# An antibody Fv against a four-helix bundle copper-binding protein

A histidine in a loop marks one edge of an otherwise largely helical site on the target, a four-helix bundle copper-binding protein from Sphingobacterium. The binder is an antibody Fv. Every complex described here is a model, and every outcome is predicted from it rather than measured.

Target sequence: MAYDELVKRCIDLCQQCETACLTCADACLNEKDIDMLRDCIKTDLECAEICGVTARILALNGDFQKDIVRLCQQLCEACAEECEKHAGHGMEHCEACAKACRACAEACKKLVA

Starting Fv: VH: DVKLQESGGGSVKLGGSLKLSCVVSGFTFSSYIMSWVRQTPEKRLELVAVIYMDPSVTYYPDNVKGRFTISRDNAENTLYLQMSSLKSEDTALYYCAREDYKIDDENYWGQGTSVTVSS VL: DIQLTQSPASLAVSLGQRATISCRASQSVSQFGINLLHWYQHKPGQPPKLLIKYVFFLLSGVPARFSGSGSGTDFTLNIHPVEEEDTATYYCQHDLTRPFTFGGGTKLEIK

Computed backbone of the complex, before any changes:
Amino acid sequence: MAYDELVKRCIDLCQQCETACLTCADACLNEKDIDMLRDCIKTDLECAEICGVTARILALNGDFQKDIVRLCQQLCEACAEECEKHAGHGMEHCEACAKACRACAEACKKLVA
Amino acid sequence: DVKLQESGGGSVKLGGSLKLSCVVSGFTFSSYIMSWVRQTPEKRLELVAVIYMDPSVTYYPDNVKGRFTISRDNAENTLYLQMSSLKSEDTALYYCAREDYKIDDENYWGQGTSVTVSS
Amino acid sequence: DIQLTQSPASLAVSLGQRATISCRASQSVSQFGINLLHWYQHKPGQPPKLLIKYVFFLLSGVPARFSGSGSGTDFTLNIHPVEEEDTATYYCQHDLTRPFTFGGGTKLEIK
Repeated sequence: MAYDELVKRCIDLCQQCETACLTCADACLNEKDIDMLRDCIKTDLECAEICGVTARILALNGDFQKDIVRLCQQLCEACAEECEKHAGHGMEHCEACAKACRACAEACKKLVA
Repeated sequence: DVKLQESGGGSVKLGGSLKLSCVVSGFTFSSYIMSWVRQTPEKRLELVAVIYMDPSVTYYPDNVKGRFTISRDNAENTLYLQMSSLKSEDTALYYCAREDYKIDDENYWGQGTSVTVSS
Repeated sequence: DIQLTQSPASLAVSLGQRATISCRASQSVSQFGINLLHWYQHKPGQPPKLLIKYVFFLLSGVPARFSGSGSGTDFTLNIHPVEEEDTATYYCQHDLTRPFTFGGGTKLEIK
């Protein structure tokens, strides 16, 4: 896949992952057992921030785009790992967020390869 | 150097039981969701069971639920499938598979172990 | 369960030509706009091998002659140019919901 096409897909996946992470953070805040979800909420919010910034820097064709994409990959992987700890315990929002983070991280990985 | 090796397959009569094993290496086993997938004689691929990093969290499709039990021993890097009340439709090649929840280059499957259920 | 229907069931393609394999889902396999659809290659005597994640992303070591496209319910695997080593059965797979399901497979032969 050509670099320009990878950039377009990475922008889309970053925006989609941002939405997934914010949705997951909100769903986590509505759970009765919020104490066990504090790390998940924090990583969701961090991942959403980096995804939003990454999409904008890529859209601007920024000079440091590959550096921010590498960081975005790391934060998406960390968010996915945290969300996966809670998947399968009736928290469908965590499993959905983890899958979105894994898809976004794959796009980031291909872009900086 | 990711390796998954299934064993325990064989021939068994209708209503019988069989326990499959899968020994893994080359990755941190406890950090992955694991599954059993089978290929039928008609060459269909079907999910059989899933086990999460928390071994108490499992999933079974309806056609095996109550008859099959997936389990894992994280200390021994081994995945298990206990099959009971076996039916002719359970005849298949059974694969151990690592689900892709990490940024890896491959979703890894073993070579498979054959189960034949006969009357 | 989400049913994945592949077409054709088998395909014979001349060396160097294009093979096109279709996968249709009974309902959307998309969440947050992300299509959770993947492609596998299964050669006899070998385990199934993941080729493409998330419709588009080739795994490491997969030749660039493989490509994926589609969204929602309709997806395509393309192989161009087809080479002798591409003889295999190809499966689409979704992991949007449990159980994960596979298409019925498409057998590709080089004539």

Numbering runs sequentially along each chain. Fv residues are labeled heavy or light. Each candidate is compared with the parent sequence, the best design up to that point.

## CDR-L1 and CDR-H3

The first candidate combines light Q31M and L36Q, and a large loss is predicted. In the parent, light Q31 rests against target A96 and light L36 against target K99. The candidate cannot be placed on the target reliably, so its contacts offer no explanation and the pair is dropped.

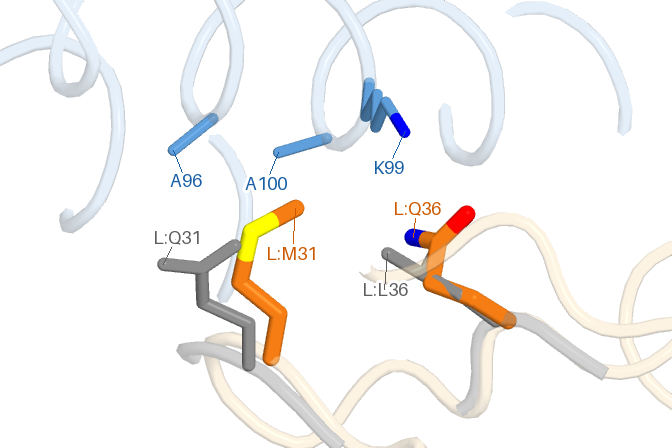
Light Q31M and L36Q near target A96, K99 and A100, with old side chains gray, new ones orange and target residues blue. In every panel, a dashed line is a polar contact in that particular model; the discussion ignores those that don't recur across predictions.

Heavy K102S and I103S, in CDR-H3, are predicted to be advantageous. Heavy K102 forms a salt bridge with target E81 but also lies against the like-charged target R102. Serine gives up both the bridge and the repulsion. Heavy S103 trades isoleucine's packing on target E77 and K109 for a backbone hydrogen bond to K109, while heavy Y101 gains contact with target R102. Small polar residues may suit this charged surface, though neither mutation can take sole credit. Both enter the parent sequence.

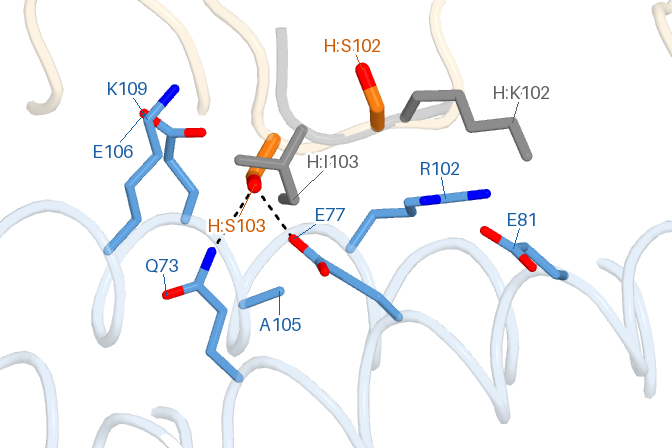
Heavy K102S and I103S near target E77, E81, R102 and K109.

## CDR-L2 and CDR-H3

With light Y54Q and S60M, the Fv is far less likely to bind, by the model. Light Y54 lies across target R102, A103 and E106, whereas light S60 only grazes target K110. No dependable complex emerges. Losing the broad aromatic face is the likelier cause, and the parent stands.

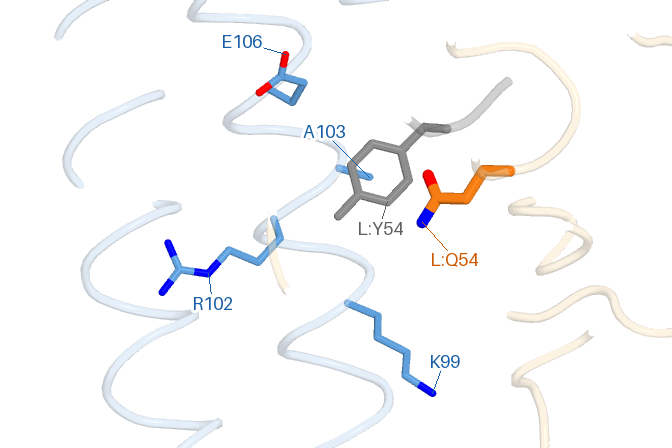
Light Y54Q near target R102, A103 and E106.

Heavy Y101T with light L59E is predicted to be tolerated. Threonine replaces the tyrosine's packing on target E84 and R102 with a backbone hydrogen bond to R102. Light 59, previously just brushing target K110, now puts a negative charge near target E106. These effects may be small or may cancel, and neither mutation is kept.

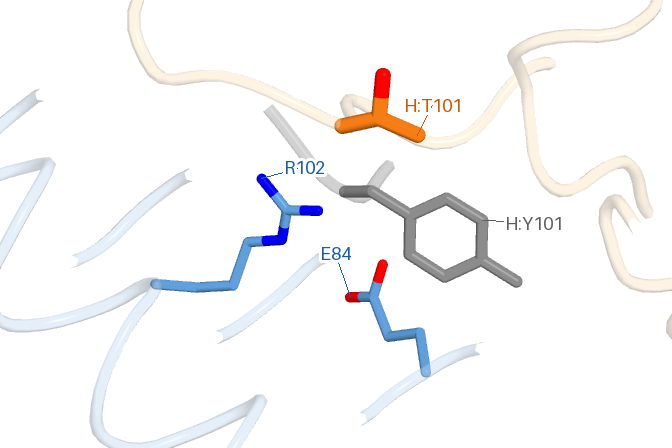
Heavy Y101T near target E84 and R102.

Pairing heavy S103R with light F56E is expected to hurt badly. The arginine loses the backbone bond to target K109 and scarcely reaches target E77. Light E56 retains the phenylalanine's contact with target R9, adds a salt bridge to it and touches target M1, but light F57 comes away from target L6. An exposed salt bridge may be poor payment for a nonpolar ring. The pair is discarded.

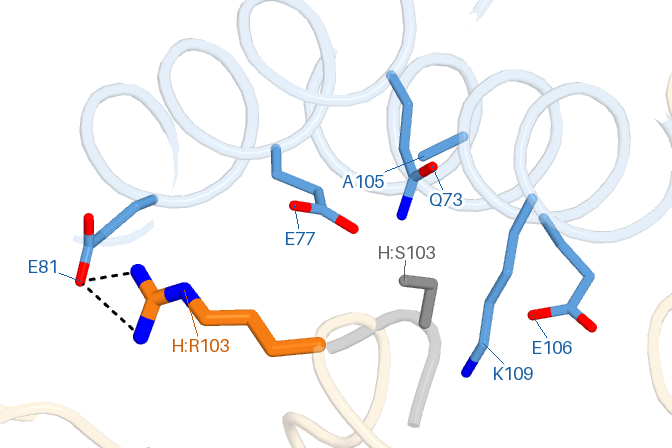
Heavy S103R near target E77, E81 and K109.

## The histidine loop and the helical face

Heavy D54K with S103I gives a predicted loss. Lysine contacts target H89 as aspartate does, but with the opposite charge. The restored isoleucine packs against target E106, K109 and K110, and its backbone bond goes to E106 instead of K109. The extra contacts do not explain the result, although a positive charge may suit the histidine less well. The parent is unchanged.

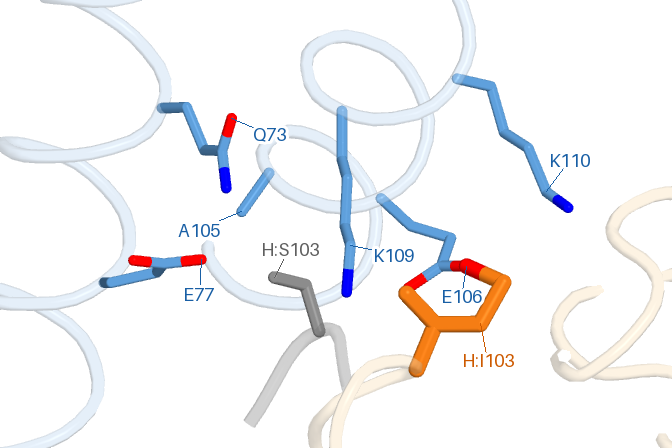
Heavy S103I near target E106, K109 and K110.

Light F32E and F57M are predicted to be severely damaging. Light F32, in CDR-L1, covers target T19, A20 and T23, while glutamate only skims Q16, T19 and A20. Light F57, in CDR-L2, spans target L6, L13, E106, A107 and K110, of which methionine keeps just E106 and A107. Two nonpolar patches lose cover, which probably outweighs a new hydrogen bond from light Q31 to the backbone of target A96. Both phenylalanines stay.

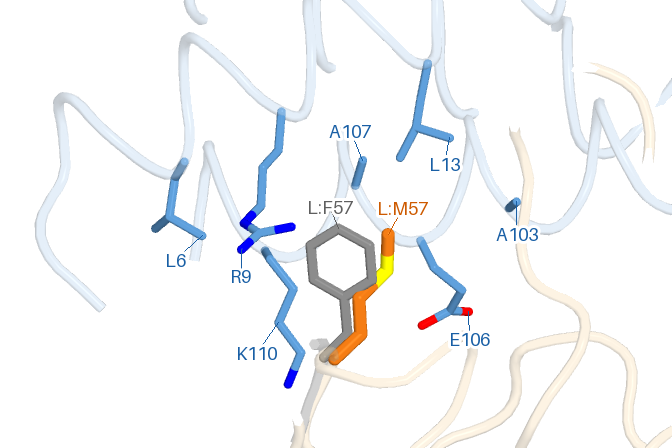
Light F57M near target L6, L13, E106, A107 and K110.

The prediction hardly moves for heavy Y52F with Y101W. Phenylalanine sits on target A87 and G88 just as tyrosine does, suggesting that the ring does most of the work in this parent. Tryptophan, despite its size, leaves target E84 and makes only faint contact with target R102. Neither is adopted.

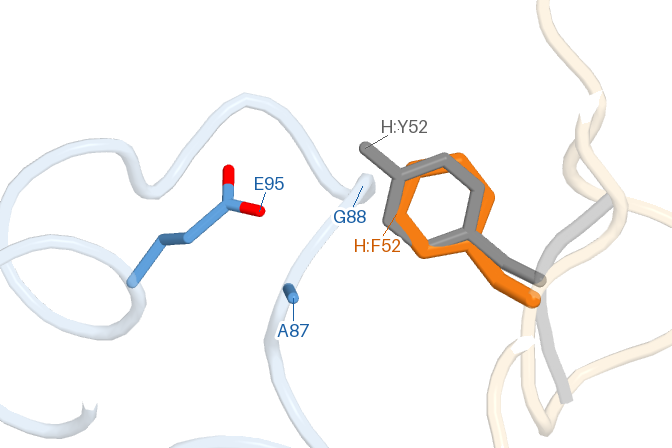
Heavy Y52F near target A87, G88 and E95.

## The light-chain aromatic residues

A large predicted loss follows light F32G and L36Y. Tyrosine maintains the leucine's contact with target K99, but glycine has no side chain to cover target T19, A20 and T23. The Fv shifts, separating heavy V57 from target G88, light Y54 from target R102 and light F57 from target L6. The ring at light 32 may help position the whole binder. The parent is retained.

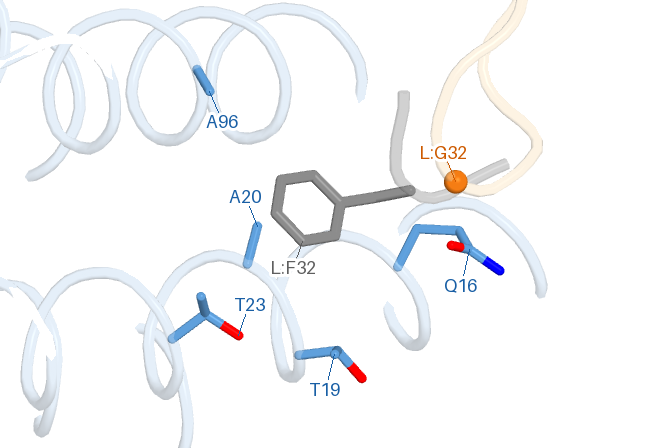
Light F32G near target T19, A20 and T23.

Light Y54D with F56L is expected to hurt. Leucine still meets target R9, but the short aspartate barely reaches target A103 and abandons R102 and E106. Light I34 and F57 move onto target A103, with I34 leaving target Q16 and F57 leaving target L6 and L13. Heavy D104 gains a salt bridge to target K109, apparently too little compensation. The candidate is set aside.

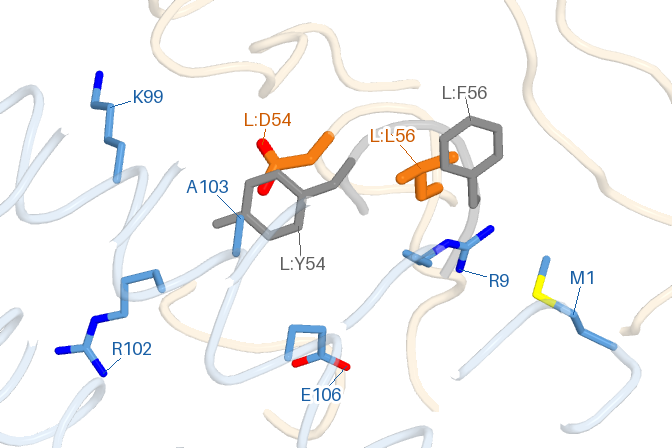
Light Y54D and F56L near target R9, R102, A103 and E106.

Light F32M and G33A make binding much less likely, by the model. Methionine holds target T19 and A20 but misses T23, and alanine, like glycine, merely brushes target Q16. New hydrogen bonds link light Q31 to the backbone of target A96 and the backbone of light L96 to target K99. Even so, a flexible chain may be no substitute for a flat ring, or the loop may need its glycine. Neither mutation is kept.

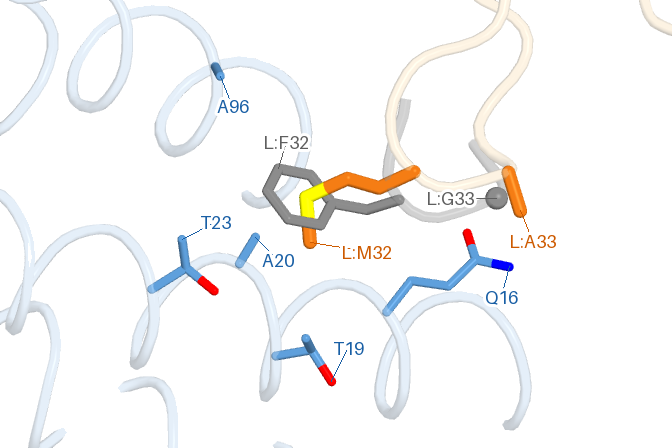
Light F32M and G33A near target Q16, T19, A20 and T23.

Heavy S102R with light F32Q is predicted to be strongly damaging. The arginine restores both the salt bridge to target E81 and the repulsion from target R102 that serine avoids. Glutamine keeps only target A20 from the phenylalanine's patch, and the same hydrogen bonds from light Q31 and L96 appear. Every replacement of light F32 loses target T23, which points to the ring's reach, although each comes with a second mutation. The parent stands.

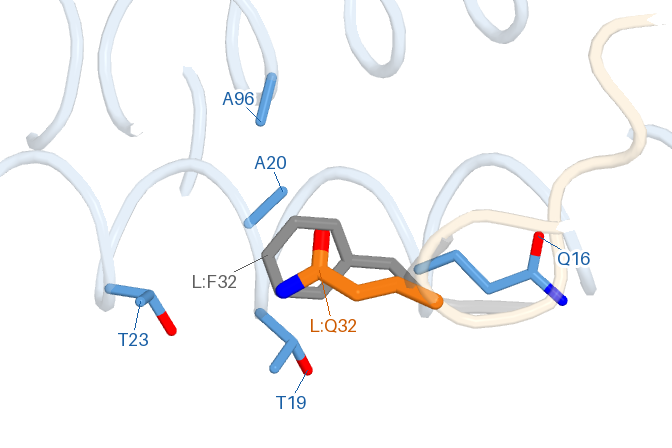
Light F32Q near target T19, A20 and T23.

## The edges of the site

Heavy S103E and light L36F are predicted to be tolerated. Glutamate preserves the backbone bond to target K109, though it lies against the like-charged target E77. Phenylalanine takes over the leucine's packing on target K99. Elsewhere, light G33 gains a backbone bond to target Q16 and light I34 reaches target A103, while light F32 loses target T19 and light R98 nears the positive target K99. The changes seem to balance and are not carried forward.

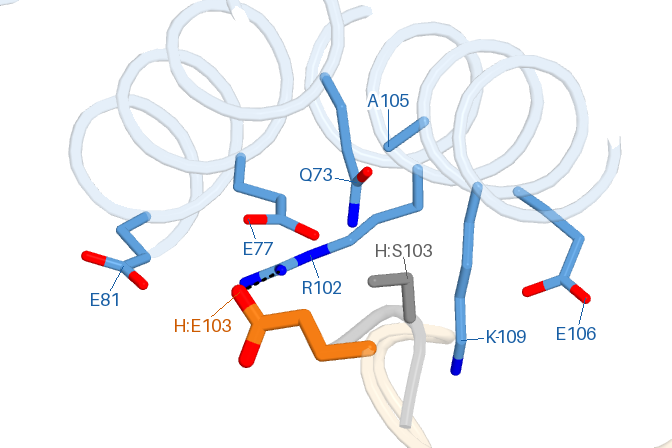
Heavy S103E near target E77 and K109.

Heavy V57A with light L59D yields a predicted gain. Valine touches only target G88, whereas alanine meets both G88 and H89. Heavy Y52 now packs against and hydrogen-bonds to target E95, and heavy I33 replaces heavy Y101 on target E84, though light D95 loses its backbone bond to target K99. Light D59 gives up the leucine's slight touch on target K110 and has no stable partner. The smaller alanine may let CDR-H2 settle closer, but its effect is not isolated. Both mutations enter the parent sequence.

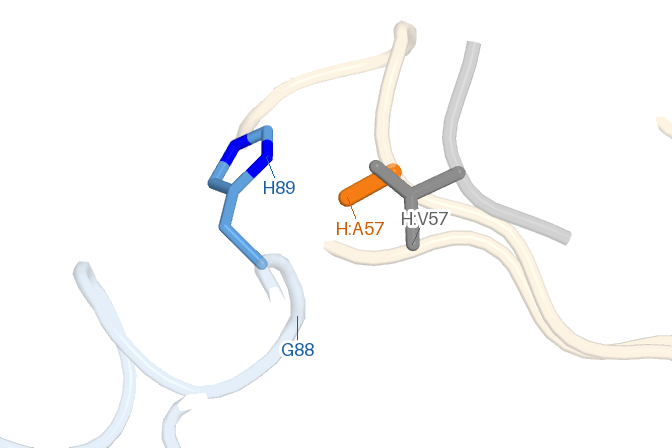
Heavy V57A near target G88 and H89.

## What the target wants

The best design carries heavy V57A, K102S and I103S with light L59D. By the model, it is far more likely to bind than the starting Fv, and its interface is predicted with confidence.

Final Fv: VH: DVKLQESGGGSVKLGGSLKLSCVVSGFTFSSYIMSWVRQTPEKRLELVAVIYMDPSATYYPDNVKGRFTISRDNAENTLYLQMSSLKSEDTALYYCAREDYSSDDENYWGQGTSVTVSS VL: DIQLTQSPASLAVSLGQRATISCRASQSVSQFGINLLHWYQHKPGQPPKLLIKYVFFLDSGVPARFSGSGSGTDFTLNIHPVEEEDTATYYCQHDLTRPFTFGGGTKLEIK

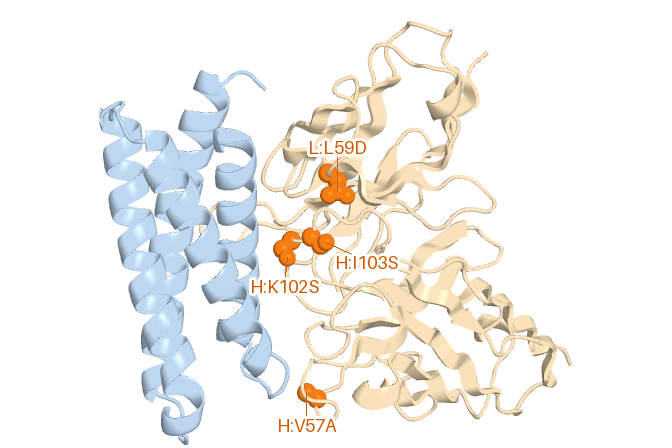
The final complex, with the target pale blue, the Fv pale orange and side chains that differ from the start as orange spheres.

Because mutations come in pairs, preferences at single positions are inferences. The predictions favor aromatic rings on the helical face: light F32 over target T19, A20 and T23, light Y54 across target R102, A103 and E106, and light F57 between target L6, L13 and A107. Nonpolar side chains support them, with light I34 on target L13 and A100, light F56 on target R9, and leucine or phenylalanine at light 36 on target K99.

At the histidine loop, the models favor a ring at heavy 52, aspartate at heavy 54 and a small residue at heavy 57. Serines suit heavy 102 and 103, while heavy 101 accepts varied side chains. Salt bridges complete the modeled interface, joining heavy D100 and D104 to target R102 and K109, and light K53, D95 and R98 to target E106, K99 and E95.

The predictions argue against positive charge at heavy 54, 102 or 103, and above all against trading the light-chain rings for smaller, polar or flexible side chains, even when a new hydrogen bond or salt bridge comes in return.